Mutating a nanobody against a galactitol transporter subunit

The target is subunit IIB of a galactitol-specific PTS transporter from Bacillota, or possibly one domain of it. The binder is a 124-residue nanobody.

Target sequence: MKNKVVVATGTSHHKTEFAVDFIKDYCKKRKIDAEVKGVNVYEADFNALDPTVIVLIGPNNIKVNRPVVLGTAFVTKIGMEEVCEKIIGYLTK

Starting nanobody: QVQLVESGGGLVQPGGSLRLSCVASGFTFEDNPHIFMGWFRQAPGKEREGLSLIGGDEDGTTSYSDSVKGRFTISRDNAKNTVYLQMNSLKPEDTAVYYCVALDTGLPDLPLYWGQGTQVTVSS

Predicted starting complex, target first:
Amino acid sequence: MKNKVVVATGTSHHKTEFAVDFIKDYCKKRKIDAEVKGVNVYEADFNALDPTVIVLIGPNNIKVNRPVVLGTAFVTKIGMEEVCEKIIGYLTK
Amino acid sequence: QVQLVESGGGLVQPGGSLRLSCVASGFTFEDNPHIFMGWFRQAPGKEREGLSLIGGDEDGTTSYSDSVKGRFTISRDNAKNTVYLQMNSLKPEDTAVYYCVALDTGLPDLPLYWGQGTQVTVSS
């Protein structure tokens, strides 16, 4: 699927859910059709998921040949819109 | 064991400037590139608001909220284990308690550690 965003965390469900919901809403407002899914970074099969972009919240130790955007903004709520614009940049290439 | 101590607050006139400092102990910023530090504030009767964050990575990635972008600058000094917030063009709306924070992205719960806060008052 072309417009697939995977939010990968090693953290609590609440932080993952907030990030997923924010990105979904932002994409909707920007009229970007995207699937946004939260996964546990330690259990995910990124080859099977085949994401367009990974939003990483947590330890930066994944080894994939796919774009990665740092998602600390969704924890602090500082600069979330800028991160979402980076995400959309990968979705619209 | 993480301790964050803010300083540099005070009374300033509108249009003025202040520089806040936050000295960290319990870790070294240089040895912990996964720890982000930054600043939040809380004005009377309002929720806490995130202002700026700087990463521990080699490039020192920075971010700013829209409310302070262009007026506030975050920086760090690894040798002093200190993070600064340079606040320019201050407005009465910037009156708040300012908190230094640390975010440890190396831990699964992404804990946020808080300083005790320093008061900034912008008044004519």

The site on the target combines helix residues (K15, T72, V75, T76, E81 and E82), the strand residue L70, and loops carrying T11, I57 through N61, I78 and G79. Numbering runs sequentially along each chain, with no antibody scheme. Every structure and binding outcome here comes from computation, and none has been measured.

In the starting nanobody, F36 in CDR1 and L103 in CDR3 rest against target T72, while framework F40 and CDR2's L53 meet target T76. CDR3 residues 108 to 110 reach target G10, T11, K15 and I57, and framework K69 forms a salt bridge with target E82. All mutations are in the nanobody, and each variant is built on the best design so far.

1. E58 and D59 sit in CDR2, with no steady hold on the target. Which direction does binding move with E58R+D59S? Nowhere; it is predicted to stay flat. The new residues make no lasting contact either, although binder P108 loses a backbone hydrogen bond to target T11. The charges probably lie too far from the target to matter, and the starting design stays.

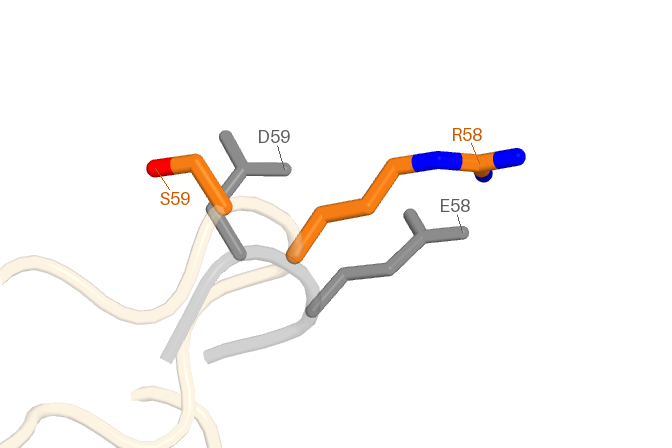
E58R+D59S, with old side chains in gray and new ones in orange; target residues, blue in close-ups, are too distant to appear here. In every panel, a dashed line is a polar contact in that particular model; the description keeps to bonds found in a majority of the models.

2. T105 in CDR3 grazes target G58, P59 and T72. Would T105S be preferred over the starting design for engaging the target? No; neither is predicted to bind better. Serine still brushes G58 and P59, which suggests that threonine's extra methyl group contributes little in this pose. The mutation is not kept.

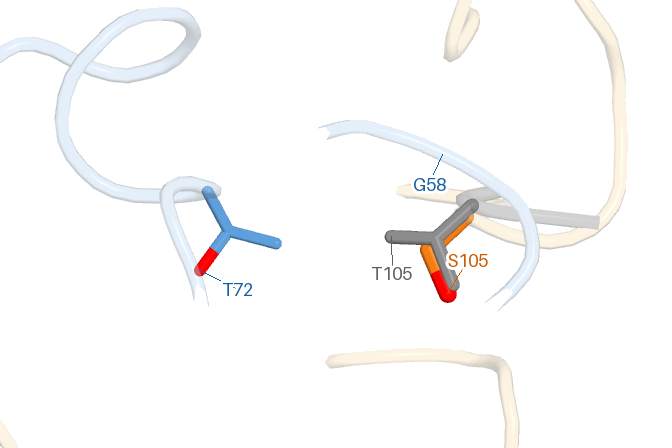
T105S beside target G58 and T72.

3. L103 in CDR3 leans on target T72. In terms of binding, is L103G an improvement or a regression? A predicted regression, and no reliable bound pose emerges. Glycine removes the whole hydrophobic side chain and makes the backbone more flexible, either of which could unsettle the interface. L103 stays.

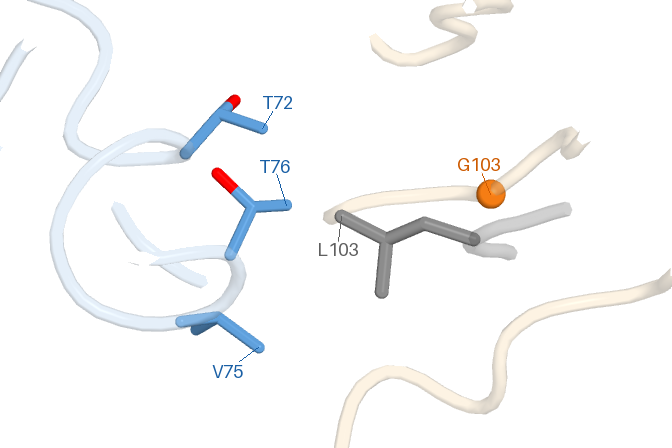
L103G with target T72, V75 and T76.

4. L53 in CDR2 contacts target T76, while P108 in CDR3 lies against target G10 and shares a backbone hydrogen bond with T11. Is L53H+P108H worth making? Probably not; binding is predicted to fall. The complex is too uncertain to show new contacts. Two nonpolar side chains become polar rings together, so neither can be singled out, and both are dropped.

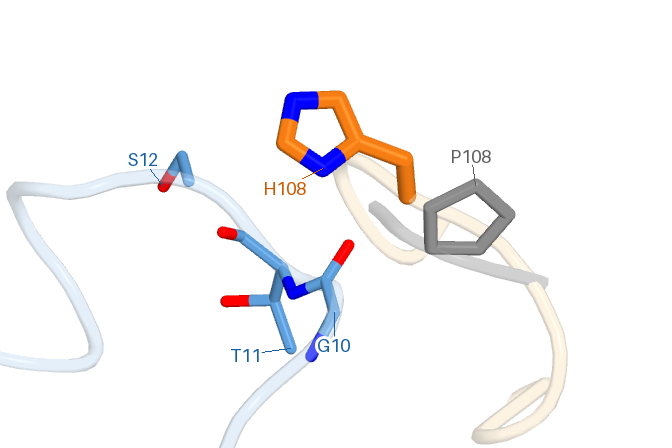
P108H near target G10, T11 and S12.

5. H34 in CDR1 has no consistent contact with the target. If the design acquires H34N, which way would binding move? Upward, according to the prediction. N34 settles against target P59 and hydrogen bonds to the backbone of target N60. Binder P33 and T105 also gain hydrogen bonds to N60, while P108 loses its backbone-to-backbone bond with target T11. A compact amide seems to fit this loop better than a ring does. This becomes the best design so far.

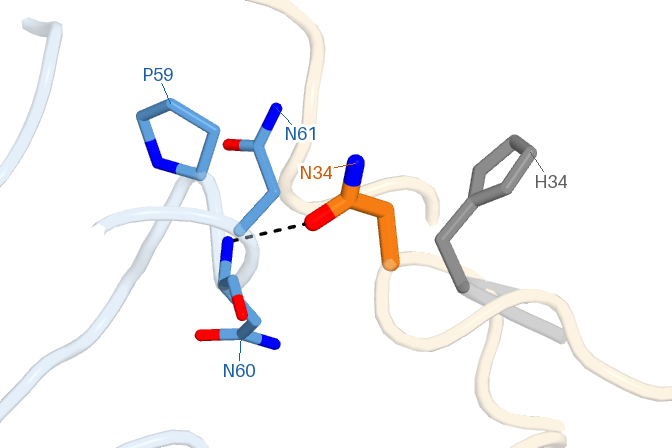
H34N alongside target P59, N60 and N61.

6. D109 in CDR3 hydrogen bonds through its backbone to target K15. Tighter or looser binding after D109K? Neither, really, in the model. K109 only skims K15; binder L53 picks up target I78, and L110 lets go of target V75. Since reversing the charge costs so little, attraction between D109 and K15 is probably minor. D109 remains.

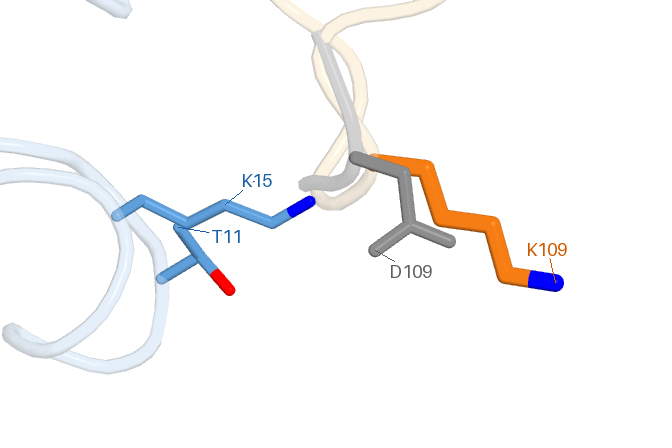
D109K near target T11 and K15.

7. The ring of F36 in CDR1 lies against target L70 and T72. Which direction does binding move with F36L? Sharply downward, the prediction says. Leucine hardly reaches T72, and binder P33 and N34 lose their hold on the target's P59–N60 stretch, although L53 gains target I78. The ring may both fill this space and position the rest of CDR1, so F36 stays.

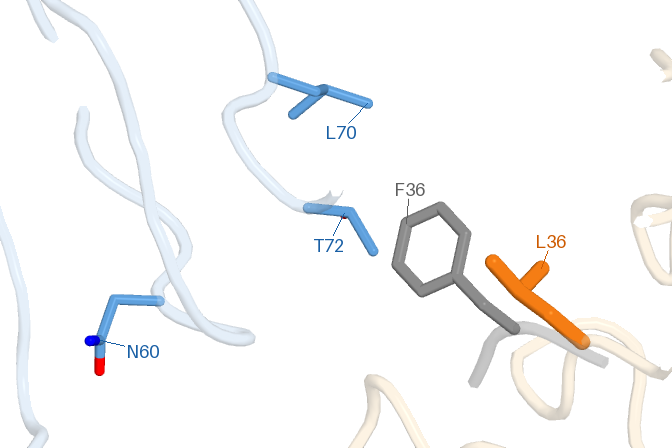
F36L with target N60, L70 and T72.

8. N34 touches target P59 and bonds to the backbone of N60. Would the longer amide of N34Q be preferred over the best design so far? No; predicted binding is about the same. Q34 has no steady contact, binder P33 loses target N60, and L103 leaves target T72 and V75. New hydrogen bonds from binder T105 to target N60 and from D109 to target T11 may compensate. N34 is retained.

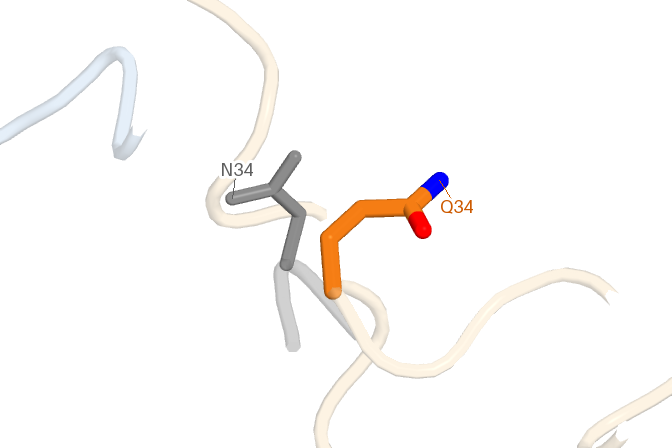
N34Q, with the old binder laid onto the new pose and no target residue near enough to draw.

9. L53 makes a nonpolar contact with target T76. Is L53Q an improvement or a regression? A regression in predicted binding. Yet glutamine touches and hydrogen bonds to both target T72 and T76, binder F40 gains target I78, and T105 trades target N60 for G58. The contacts alone do not explain the drop; perhaps stripping water from the amide costs more than its bonds repay. Leucine stays.

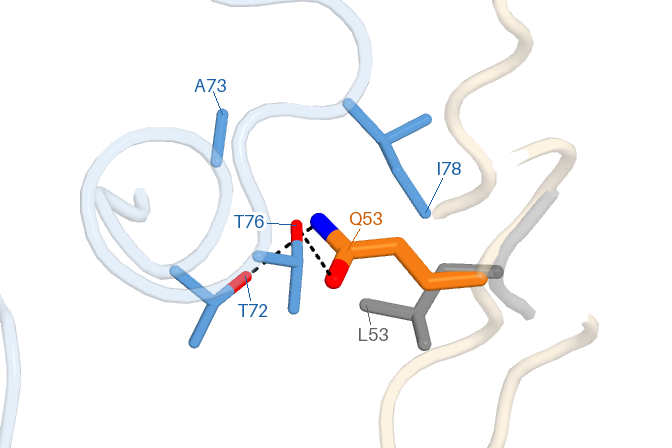
L53Q among target T72, A73, T76 and I78.

10. F36 covers target L70 and T72, and L53 meets target T76. Is shrinking both with F36S+L53V worth it? Probably not; binding is predicted to fall steeply. Serine barely reaches L70 and T72, while valine keeps T76 and adds I78. Binder F40 shifts from target T76 to I78, and T105 from target N60 to G58. Losing the ring is a plausible cause, given F36L, but valine's share is unknown. Neither is kept.

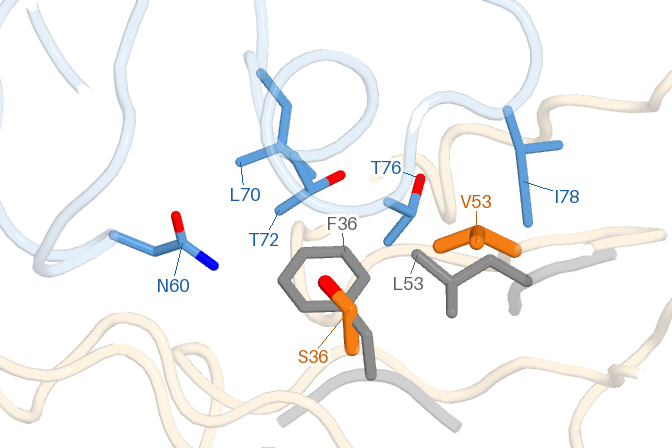
F36S+L53V with target N60, L70, T72, T76 and I78.

11. F36 sits on target L70 and T72, and the backbone of P108 bonds to target T11. If the best design so far acquires F36M+P108N, where would binding go? Downward, by the prediction. N108 keeps the T11 bond, touches target G10 and Y42, and hydrogen bonds to Y42. But M36 only brushes T72, and CDR1 releases target P59 and N60. That resembles F36L and hints that the missing ring outweighs the added contacts. The pair is set aside.

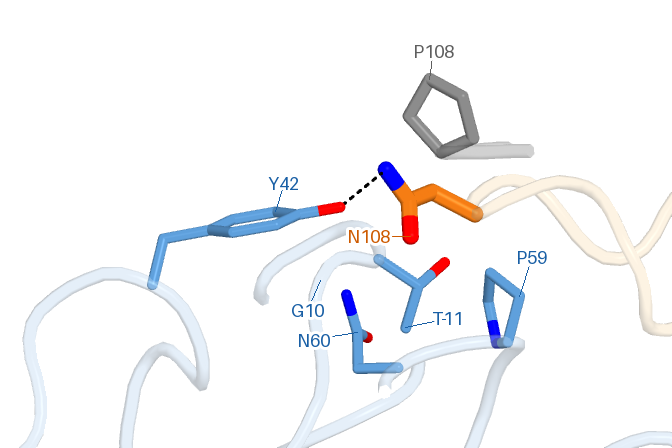
P108N with target G10, T11, Y42, P59 and N60.

12. L103 now rests against both target T72 and V75. Tighter or looser binding after L103E? Much looser, as computed, with no dependable pose to inspect. Glutamate would put a charge against valine's hydrocarbon surface, probably giving up water without finding a partner. L103 stays.

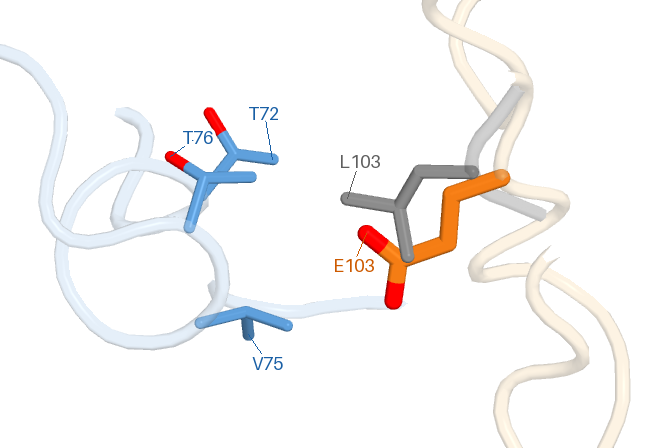
L103E laid onto the earlier design's pose, beside target T72, V75 and T76.

13. D31 in CDR1 makes no regular contact with the target. Which direction does binding move with D31G? Nowhere; the prediction is essentially level. Glycine also stays clear of the target, so this side chain appears to matter little at the interface. The mutation is not carried forward.

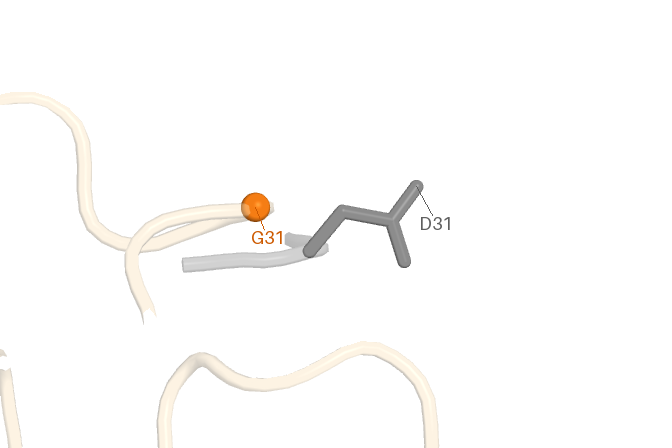
D31G, with no target residue close enough to show.

14. T105 in CDR3 hydrogen bonds to target N60. Would T105V, which swaps a hydroxyl for a methyl, be preferred? Yes, it is predicted to bind better. Valine nestles against target G58, binder N34 adds a hydrogen bond to target N61, and L53 reaches target I78. Binder L103 and L110 lose target T72 and V75, respectively. Glycine leaves its backbone exposed, and a compact nonpolar group may sit well on it. T105V joins H34N in the best design so far.

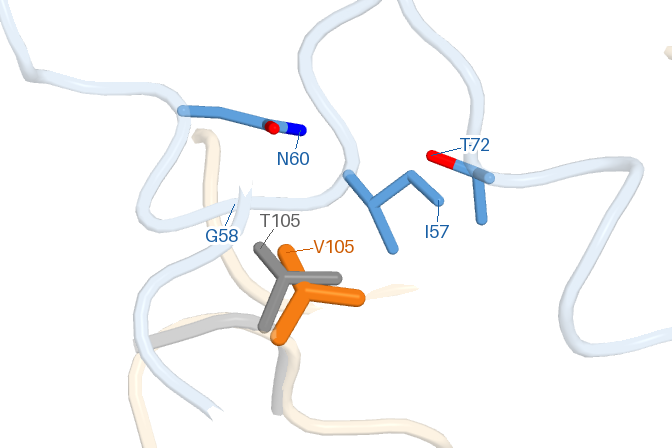
T105V with target I57, G58, N60 and T72.

15. L53 now spans target T76 and I78, while D109 lightly touches target T11 and K15. Is L53F+D109E an improvement or a regression? A regression, in the model. F53 keeps both partners, E109 grazes K15, and binder P108 settles on T11, but F40 loses T76. The larger ring may crowd F40, though D109E could also contribute. Both mutations are discarded.

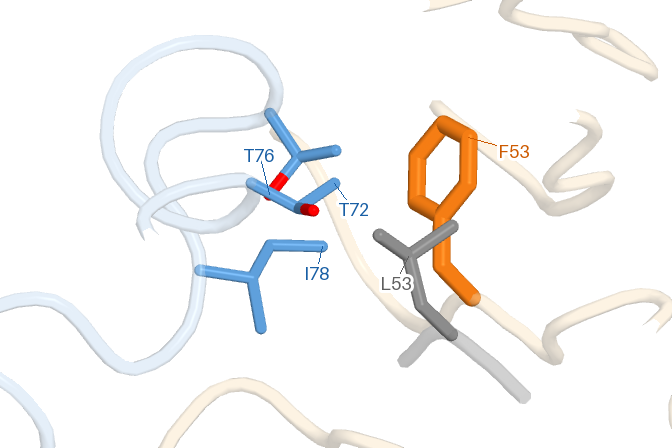
L53F beside target T72, T76 and I78.

16. F36 contacts target T72, and V105 contacts target G58. Is F36M+V105A worth a try? Probably not; a large loss of binding is predicted. The nanobody cannot be placed with confidence, so its contacts are unknown. Removing the ring while trimming valine may weaken two neighboring supports at once. Neither change is kept.

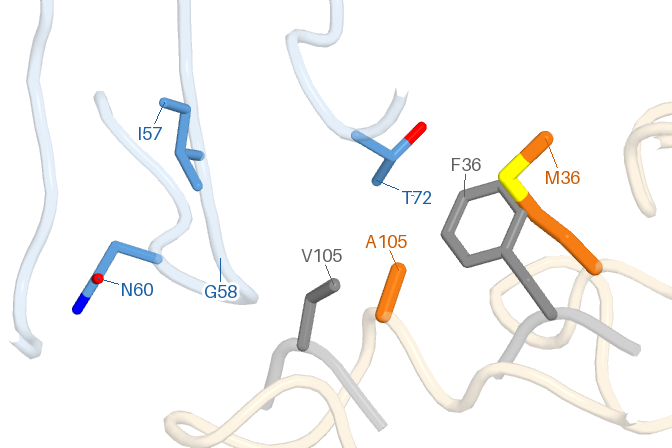
F36M+V105A near target I57, G58, N60 and T72.

17. P33 in CDR1 bonds through its backbone to target N60, and V105 lies on target G58. Supposing the design takes on P33Y+V105L, which way would binding move? Far downward, the model predicts. Y33 preserves the bond, and L105 touches target G58 and T72. Other contacts appear too, though binder N34 loses target N61, so contacts hardly explain a fall this large. Losing proline's rigidity or adding bulk at 105 might. P33 and V105 stay.

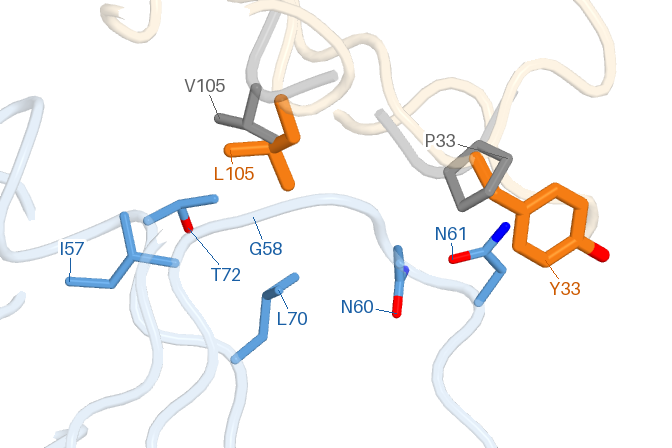
P33Y+V105L with target I57, G58, N60, N61, L70 and T72.

18. N34 hydrogen bonds to target N61 and the backbone of N60. Tighter or looser binding after N34W? Far looser, by the computation. Tryptophan finds no stable contact, binder P33 loses target N60, and L53 loses target I78, despite some gains in CDR3. The bulky ring probably cannot fit against the loop as an amide does. N34 stays.

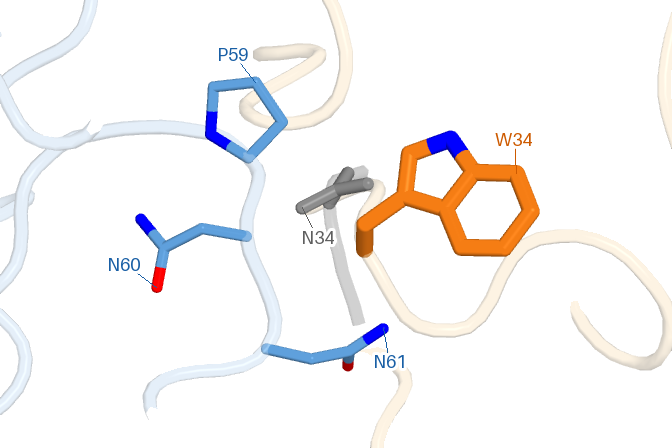
N34W alongside target P59, N60 and N61.

19. F36 presses on target T72, while E58 in CDR2 has no steady partner. Which direction does binding move with F36Y+E58R? Upward, as modelled. Y36 keeps the contact with T72 and adds hydrogen bonds to target N60 and T72, while R58 stays unengaged. Tyrosine's pairing of a ring with a hydroxyl offers a plausible explanation, although neither mutation is tested alone. Both are carried forward.

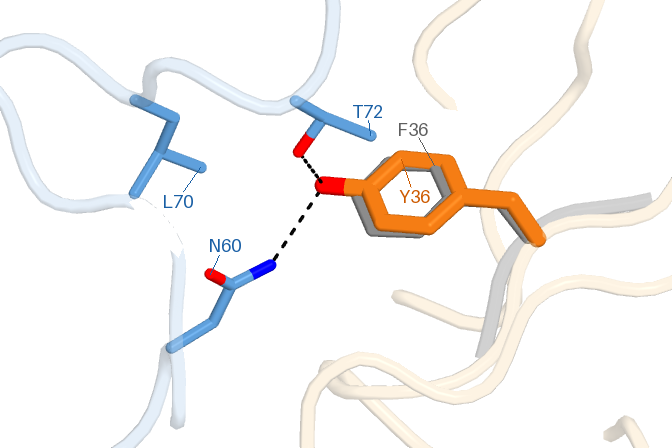
F36Y with target N60, L70 and T72.

The best design overall is H34N+F36Y+E58R+T105V. It is predicted to bind far better than the starting nanobody, with moderate confidence in the modelled interface.

Final nanobody: QVQLVESGGGLVQPGGSLRLSCVASGFTFEDNPNIYMGWFRQAPGKEREGLSLIGGDRDGTTSYSDSVKGRFTISRDNAKNTVYLQMNSLKPEDTAVYYCVALDVGLPDLPLYWGQGTQVTVSS

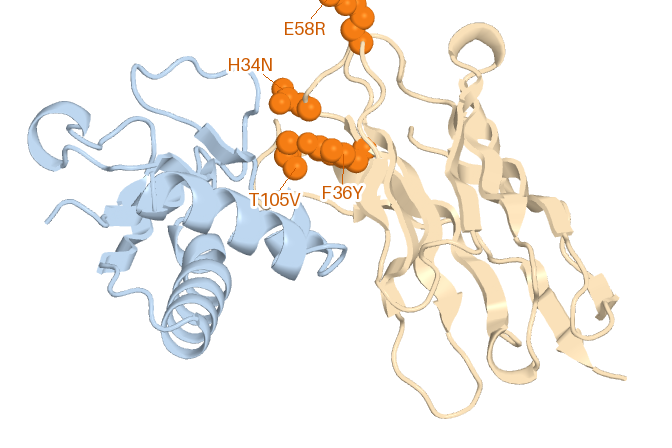
The final complex, with the target in pale blue, the nanobody in pale orange and the side chains that differ from the start as orange spheres.

The predictions favor a binder that engages both the target's G58–N61 loop and the helix surface around T72, V75 and T76. Binder position 36 links the two and appears to need an aromatic ring. Every variant without one fares worse, and tyrosine can hydrogen bond to both sides. Facing the loop, position 34 does best with an amide: asparagine is ahead of histidine and tryptophan, with glutamine on par. At 105, valine is favored over threonine, while alanine and leucine appear only in pairs that fare much worse.

Along the helix, the predictions favor keeping leucine at binder positions 53 and 103, against target T76, I78 and V75. The final model also retains framework F40 on target T76, the salt bridge from K69 to target E82, and L110 against target T11 and K15. None of those three binder residues is tested by mutation, nor is framework D66, which lies near the like charge of target E81. The changes tried at binder 31 and 59, and the charge reversal at 109, make little difference.

The things to avoid, on these predictions, are losing the ring at 36, a bulky ring at 34, glycine or a negative charge at 103, and a polar side chain at 53. Extra hydrogen bonds are no guarantee either, since L53Q adds them and still lowers predicted binding.